# Side-chain replacements in a nanobody modelled against a Paenibacillus phosphatase-domain protein

The target is a phosphotyrosine protein phosphatase I domain-containing protein from Paenibacillus, possibly a single domain of it, with the sequence: MKQPKRIFFWCTHNRCRSQLAASYTSFYADRRVQVDSGGIDPRPVHTLTVQVLQEEHVPCHEESGKLLNMISFVDSDVIIILCDETREACPVIPFGLDYRVWPITDPLAANNPTILAVRQTRDEIKMYVRELLNEYGLLRTF

The binder is a nanobody (VHH) with the starting sequence: QVQLQESGGGLVQAGGSLRLSCAASGSTSSIDPMGWYRQAPGKQREFVAISLSVITVLAGSVKGRFTISRDNAKNTVYLQMNSLEPEDTAVYYCNVIKSLIRYWGQGTQVTVSA

Co-folded model of the target and the binder:
């Protein structure tokens, strides 16, 4: 199986789900892999996002959410859309781009998001990331 | 500063179609997301659609009936609304996100009669 050079993670705001995915991918993956993330309505990285990463001593990949860079997005070998269409509006991806959807609920959608909800989302995303990297033989040995 | 001008609202019978336009002026570019929200009487403003380049996001309630498109040369976003229902009656607000700040238009009324 051909190993990807670039992996892109999307969520609407690029403040929690895609930040967690990018951070754990950067932490676990072979150093040859480039990781990027973005959204269409970017917001600052949530303090709960940073907190759950700090619990496991994982550096946050970005300091702030950012707008999707179209060049980085279309040039990525693996595109992951973190979006739960049963609970939110998800993007329509143009035909010809290979992508996968991880149907992960936005833990920040509630009026009063909790660290427990964000931690559960982190653990779910961590499982998906490890499976993805294992599929390509990209898990780094510590 | 960003200024937004909506047009194309009006009165239409259920099942009909309308096309809303929103032109952005001032310091905007083709890489700034543009979209639509709507507010019905007595309700909170709700998301309808947003576009950045070829990537679009549509609210579930309008998916399949509405489409969003953009003319980057004119810095204009369009909302094509088909199969309109009385529940679509609202003031439709254009918006653009620039440098993490959301700018709003003044709104255009859409009224769908039974």
């Amino acid at each position: 199986m051909k190993q990807p050079k670039r992996i892109f993670f999307w969520c609407t705001h690029n403040r929690c789900r895609s930040q967690l995915a990018a951070s754990y991918t950067s932490f676990y993956a072979d150093r040859r892999v480039q990781v990027d993330s973005g959204g269409i309505d970017p917001r600052p990285v949530h303090t709960l996002t940073v907190q759950v990463l700090q619990e496991e001593h994982v550096p946050c990949h970005e300091e702030s959410g950012k707008l999707l860079n179209m060049i980085s997005f279309v040039d990525s070998d693996v595109i992951i859309i973190l979006c739960d269409e049963t609970r939110e509006a998800c993007p329509v991806i143009p035909f010809g781009l290979d992508y996968r959807v991880w149907p992960i609920t936005d833990p920040l959608a509630a009026n009063n998001p909790t660290i427990l909800a964000v931690r559960q989302t982190r653990d779910e995303i961590k499982m998906y990331v490890r499976e993805l990297l294992n599929e390509y033989g990209l898990l780094r040995t510590f | 500063q960003v200024q937004l001008q909506e047009s194309g609202g009006g009165l239409v019978q259920a099942g009909g179609s309308l096309r809303l336009s929103c032109a952005a002026s001032g310091s905007t570019s083709s890489i700034d997301p543009m979209g639509w929200y709507r507010q019905a009487p007595g309700k909170q403003r709700e998301f309808v659609a947003i576009s950045l380049s070829v990537i679009t996001v549509l609210a579930g309630s309008v998916k399949g009936r509405f489409t969003i498109s953009r003319d980057n040369a004119k810095n204009t976003v369009y909302l094509q609304m088909n199969s309109l229902e009385p529940e679509d009656t609202a003031v439709y607000y254009c918006n653009v996100i620039k440098s993490l700040i959301r700018y709003w238009g003044q709104g255009t009324q859409v009224t769908v009669s039974a």

Residues are numbered sequentially along each chain, without an antibody numbering scheme. However reasonable they seem, the structures and binding effects described here are computed, and none has been measured.

The target site is largely hydrophobic and built mostly from loops. One stretch supplies Ile40, Asp41 and Pro42, another Leu67 and Leu68, and a third Ala89 through Pro94 together with Leu97. Met70, Phe73 and Val74 add a helical surface.

The starting nanobody meets this site mainly through CDR2, whose side chains lie against the nonpolar surface while its Thr56 forms a backbone-to-backbone hydrogen bond with target Val92. Pro33 of CDR1 rests on target Ile40 and Leu67, framework Phe47 meets target Ala89, and CDR3 covers target Asp41 and Pro42. Each mutant is made from, and compared with, the parent sequence, meaning the best design up to that point.

## Lysine in place of Arg102

With lysine in place of Arg102 in CDR3, predicted binding is about the same, and the parent sequence is retained. The arginine forms a salt bridge with target Asp41 while lying near the like charge of target Arg43. Lysine keeps the positive charge and might serve similarly, but the mutant cannot be placed reliably enough to tell whether the bridge survives.

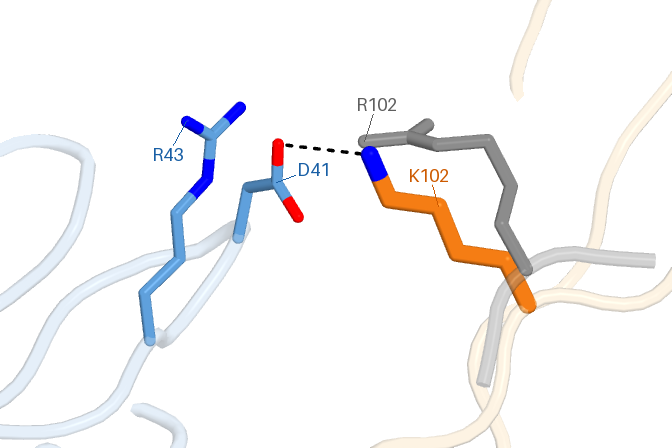
Lysine (orange, the new side chain) in place of Arg102 (gray, the old), with target Asp41 and Arg43 (blue). Only one of the repeated predictions is pictured each time, with dashes for its possible hydrogen bonds; a bond that most other predictions lack is treated as absent in the text.

## Leucine in place of Pro33 and isoleucine in place of Leu52

A mutant with leucine in place of Pro33 in CDR1 and isoleucine in place of Leu52 in CDR2 is predicted to bind more weakly and is set aside. Both original residues lie against target Ile40 and Leu67, and Leu52 also reaches target Leu68. Losing proline's rigidity or moving the branch point at position 52 could disturb this shared patch, but the new contacts are uncertain and the two effects cannot be separated.

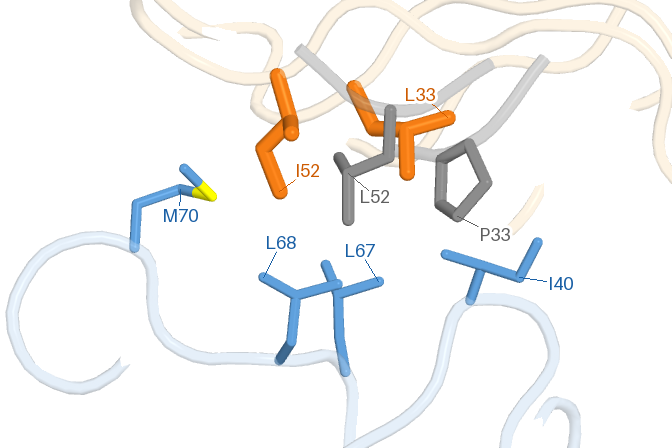
Leucine in place of Pro33 and isoleucine in place of Leu52, with target Ile40, Leu67, Leu68 and Met70.

## Leucine in place of Ser53

Leucine in place of Ser53 in CDR2 weakens predicted binding, so the serine stays. Serine sits against target Met70, which might seem a natural partner for leucine. The larger side chain may lack room, although the mutant yields no dependable bound structure in which to check this.

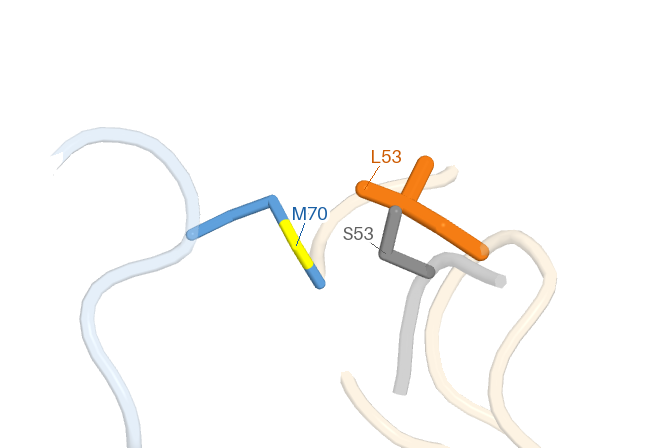
Leucine in place of Ser53, beside target Met70.

## Glutamine in place of Ile50

With glutamine in place of Ile50 in CDR2, the nanobody is predicted to bind more tightly, and this mutant becomes the parent sequence. Both side chains rest on target Ile40, a contact that glutamine's methylene groups can sustain despite its polar tip. No new interaction appears, so the contacts leave the gain unexplained.

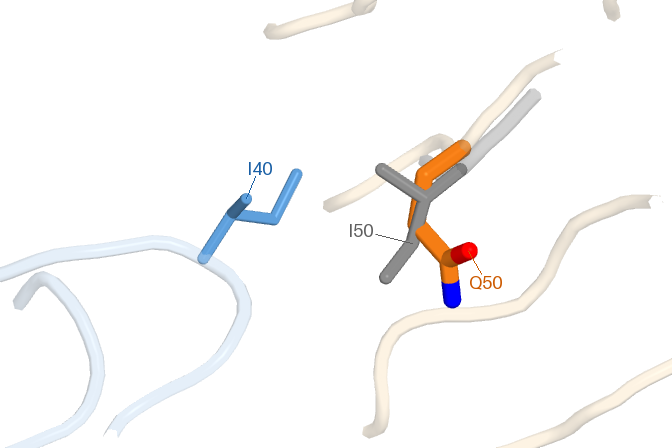
Glutamine in place of Ile50, beside target Ile40.

## Isoleucine in place of Val54

Isoleucine in place of Val54 in CDR2 makes predicted binding stronger and is carried forward. Valine contacts target Pro94, whereas isoleucine reaches both Pro94 and Met70. The extra carbon probably lets it span these nonpolar residues and bury more surface.

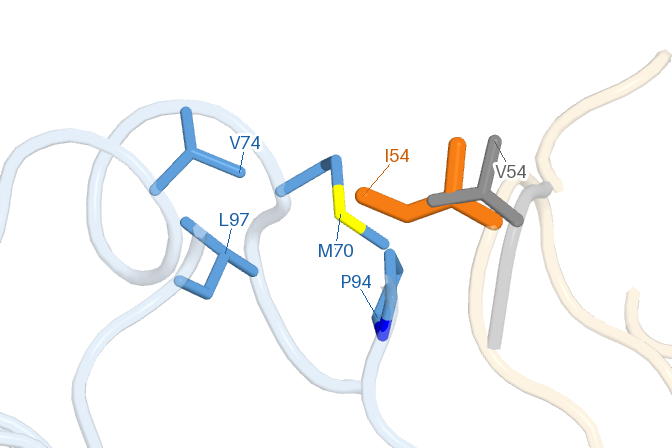
Isoleucine in place of Val54, with target Met70, Val74, Pro94 and Leu97.

## Glycine in place of Ser53, and leucine in place of Thr56 and Ile97

This mutant combines glycine in place of Ser53 and leucine in place of Thr56, both in CDR2, with leucine in place of Ile97 in CDR3. Predicted binding is stronger, and all three enter the parent sequence.

Gly53 only grazes target Met70, on which serine rests, and Leu56 preserves the backbone hydrogen bond with target Val92. Position 97 exchanges close contact with target Asp41 for light contact with Ile40, Asp41 and Pro42. Elsewhere, binder Leu52 regains contact with target Leu68, and binder Arg102 is no longer near target Arg43. Reduced charge repulsion may contribute, but this comparison cannot assign the gain to any one replacement.

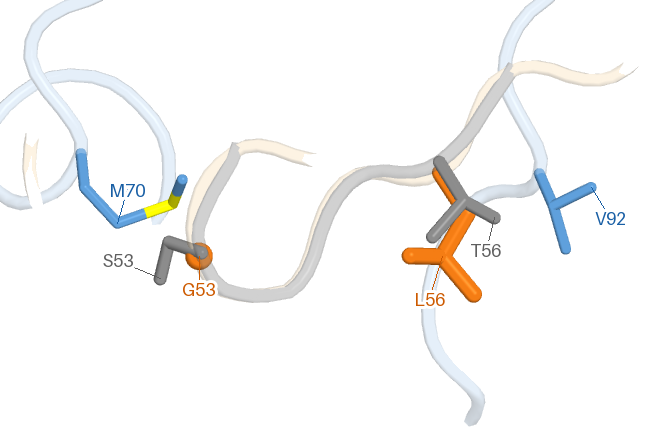
Glycine in place of Ser53 and leucine in place of Thr56, with target Met70 and Val92.

## Threonine in place of Val57

The mutant with threonine in place of Val57 in CDR2 is predicted to bind more weakly, and valine is kept. Valine nestles among target Ile40, Ala89 and Pro91. Threonine retains the latter two and meets Cys90 but loses Ile40, while binder Gln50 gains a hydrogen bond to the Ile40 backbone. Because valine and threonine are similar in shape, the likely cost is that of placing a hydroxyl in nonpolar surroundings, which the new bond apparently does not repay.

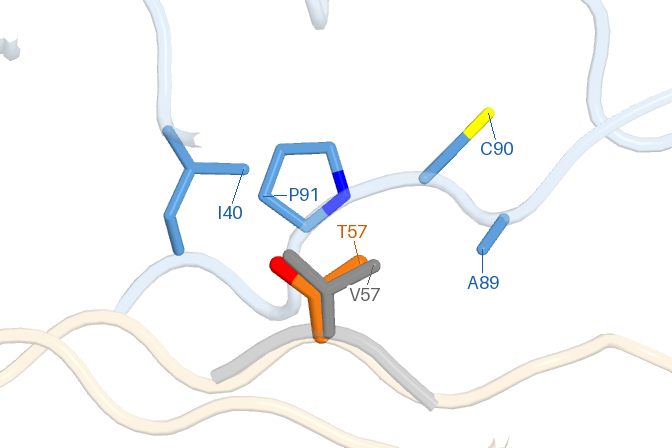
Threonine in place of Val57, with target Ile40, Ala89, Cys90 and Pro91.

## Leucine in place of Ala59

Leucine in place of Ala59 in CDR2 leaves predicted binding essentially unchanged and is not adopted. Either residue merely brushes target Ala89, suggesting that added hydrophobic bulk finds little to cover at this edge of the interface.

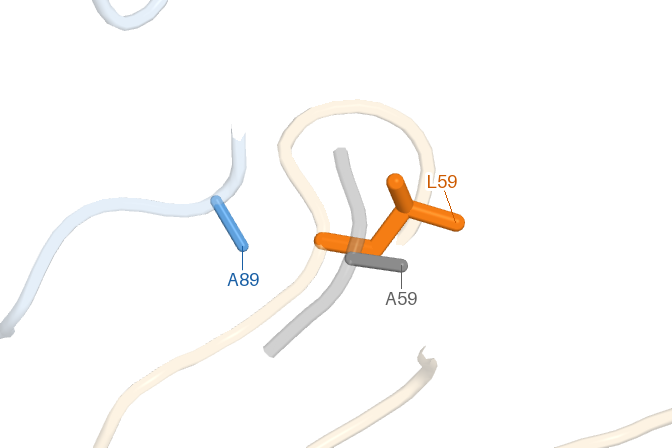
Leucine in place of Ala59, near target Ala89.

## Threonine in place of Ile54

With threonine in place of Ile54 in CDR2, predicted binding is weaker, and the parent sequence stands. Threonine keeps contact with target Pro94 but loses Met70, and a contact gained between binder Ile55 and Pro94 does not appear to compensate. Like valine, threonine is shorter than isoleucine, which supports the inference that this position benefits from nonpolar reach toward Met70.

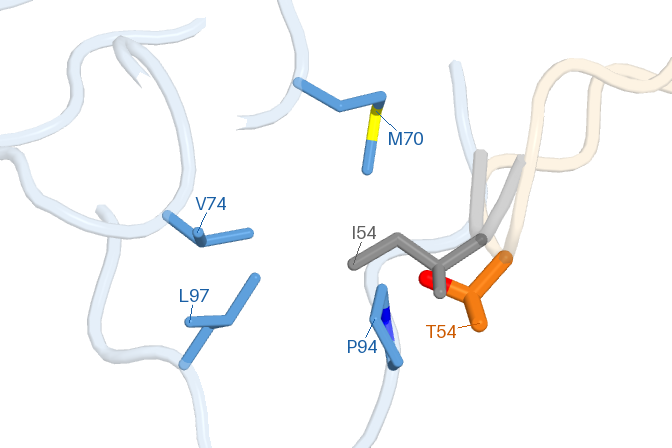
Threonine in place of Ile54, with target Met70, Val74, Pro94 and Leu97.

## Phenylalanine in place of Leu100

Phenylalanine in place of Leu100 in CDR3 makes no appreciable difference to predicted binding, so leucine remains. Both lie against target Pro42. Aromatic rings often stack well on proline, but here the ring finds no additional partner and seems only to match leucine.

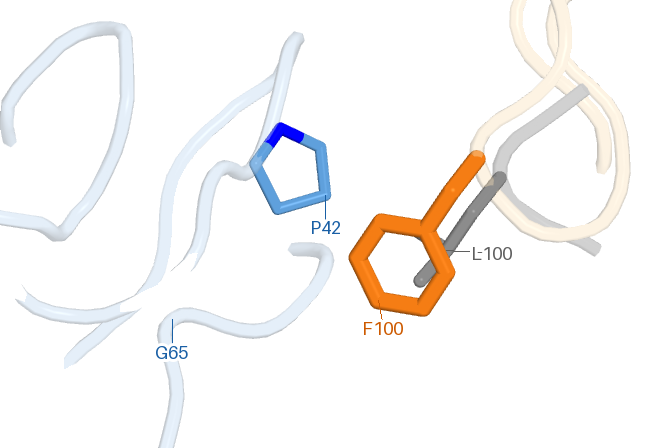
Phenylalanine in place of Leu100, with target Pro42 and Gly65.

## Tyrosine in place of Leu52 and Leu58

With tyrosine in place of both Leu52 and Leu58 in CDR2, the mutant is predicted to bind more tightly and becomes the parent sequence. Tyr52 keeps leucine's contacts with target Ile40, Leu67 and Leu68, extends to Met70, and forms a hydrogen bond to the Leu68 backbone. Tyr58 settles against target Val92, where leucine only skims Ala89, Cys90 and Val92. Binder Val57 meanwhile loses contact with target Ile40.

Tyrosine plausibly suits hydrophobic loops because its ring covers nonpolar side chains while its hydroxyl can pair with exposed backbone. The share owed to each tyrosine is unknown.

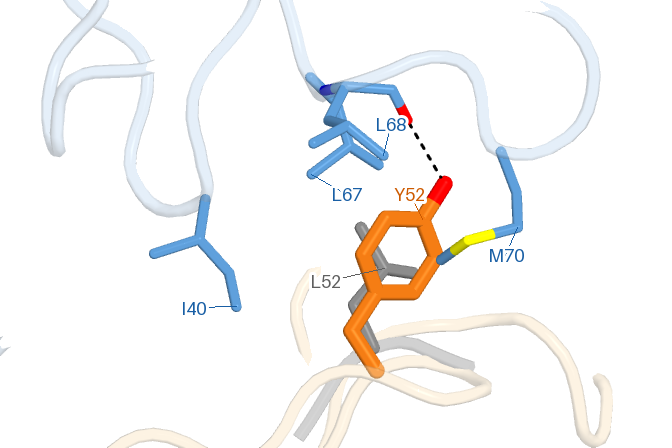
Tyrosine in place of Leu52, with target Ile40, Leu67, Leu68 and Met70.

## Asparagine in place of Ser99 and methionine in place of Arg102

Asparagine in place of Ser99 and methionine in place of Arg102, both in CDR3, make predicted binding far weaker, and neither is kept. Position 99 has no persistent target contact before or after. Methionine loses arginine's salt bridge with target Asp41 and finds no stable partner, although binder Pro33 gains contact with target Ile40. Loss of the charge is the likelier cause, consistent with the earlier tolerance of lysine, but an effect of Asn99 on the loop cannot be excluded.

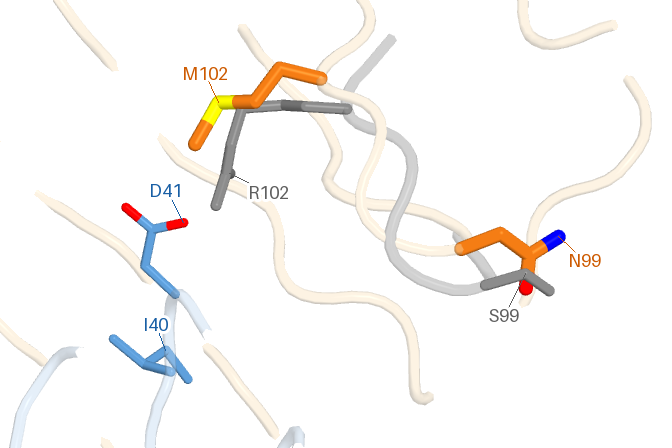
Asparagine in place of Ser99 and methionine in place of Arg102, with target Ile40 and Asp41.

## Threonine in place of Leu56

Threonine in place of Leu56 restores the starting CDR2 residue with little change in predicted binding, and the parent sequence keeps leucine. The hydrogen bond with target Val92 persists. It joins the two backbones, which probably explains why either side chain serves in this setting.

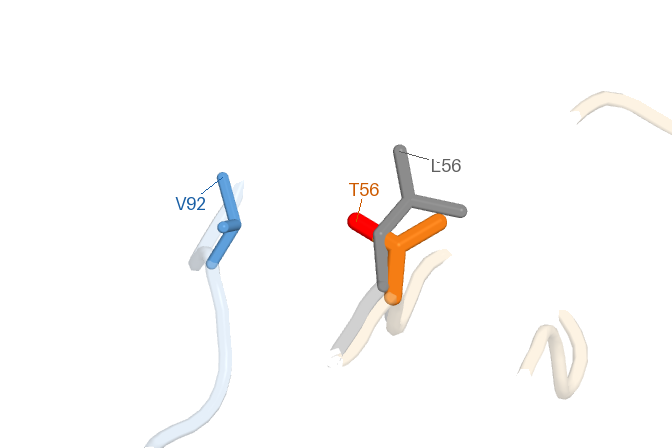
Threonine in place of Leu56, beside target Val92.

## Threonine in place of Leu56 and isoleucine in place of Leu97

When threonine in place of Leu56 is paired with isoleucine in place of Leu97 in CDR3, the mutant is predicted to bind far more weakly and is discarded. The nanobody shifts on the target. Position 56 loses its backbone hydrogen bond with target Val92, binder Tyr58 also leaves Val92, and position 97 loses its light contacts with target Ile40, Pro42 and Leu67. Since Thr56 alone is tolerated, the loss points to Ile97 or to the combination.

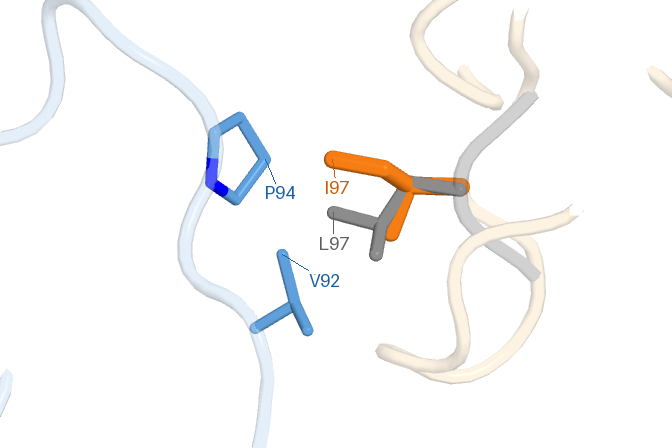
Isoleucine in place of Leu97, with target Val92 and Pro94 and the parent binder superposed on the mutant's pose.

## Isoleucine in place of Leu97

On its own, isoleucine in place of Leu97 gives weaker predicted binding, so leucine is retained. Leucine lightly touches target Ile40, Pro42 and Leu67, whereas isoleucine presses on target Asp41, and binder Val57 regains contact with Ile40. A nonpolar, β-branched side chain may crowd Asp41 or shield its charge from water. The loss is smaller than in the double mutant, suggesting that the side chain at position 56 matters more once Ile97 is present.

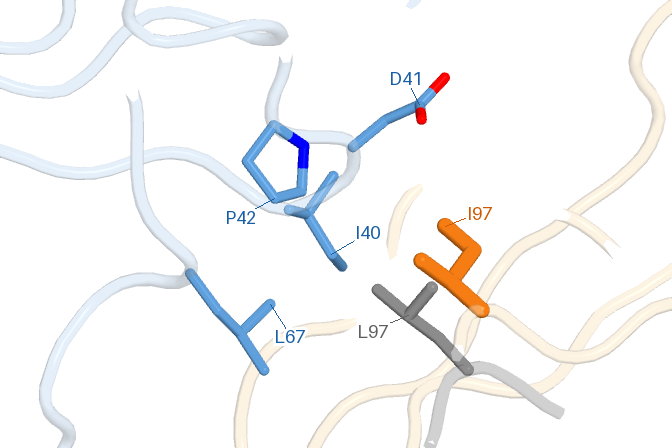
Isoleucine in place of Leu97, with target Ile40, Asp41, Pro42 and Leu67.

## The resulting design

The best design overall is the mutant that introduces the two tyrosines, with the sequence: QVQLQESGGGLVQAGGSLRLSCAASGSTSSIDPMGWYRQAPGKQREFVAQSYGIILVYAGSVKGRFTISRDNAKNTVYLQMNSLEPEDTAVYYCNVLKSLIRYWGQGTQVTVSA

It carries Gln50, Tyr52, Gly53, Ile54, Leu56, Tyr58 and Leu97. Its interface is modelled with confidence, and it is predicted to bind far more tightly than the starting nanobody.

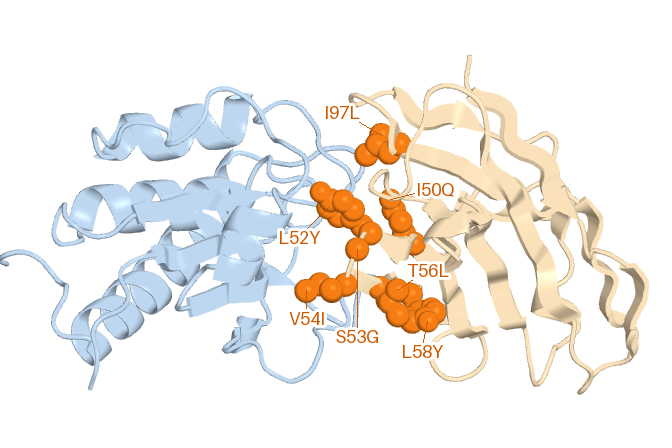
The whole final complex, with the target in pale blue, the binder in pale orange and side chains that differ from the start as orange spheres.

## What the predictions favor

The predictions favor a binder whose CDR2 covers the target's hydrophobic surface and pairs with its exposed backbone. Position 54 suits a nonpolar side chain long enough to span target Met70 and Pro94, and position 57 a compact nonpolar one against target Ala89 and Pro91. Tyrosines at 52 and 58 are favored as a pair, the first bonding to the backbone of target Leu68 and the second covering target Val92. Position 56 bonds to Val92 through its backbone, and glutamine is preferred to isoleucine at 50 for reasons that remain unclear. Binder Pro33, Phe47 and Ile55 complete the surface, though none is varied alone.

In CDR3, the predictions favor leucine at 97, probably a positive charge at 102 opposite target Asp41, and either leucine or phenylalanine at 100 against target Pro42.

The replacements to avoid are threonine at 54 or 57, leucine at 53, and isoleucine at 97, especially alongside Thr56. Leu33 with Ile52, and Asn99 with Met102, are disfavored as pairs. Extra bulk at 59 or 100 brings no predicted benefit, so a larger side chain appears most useful where it reaches additional target surface.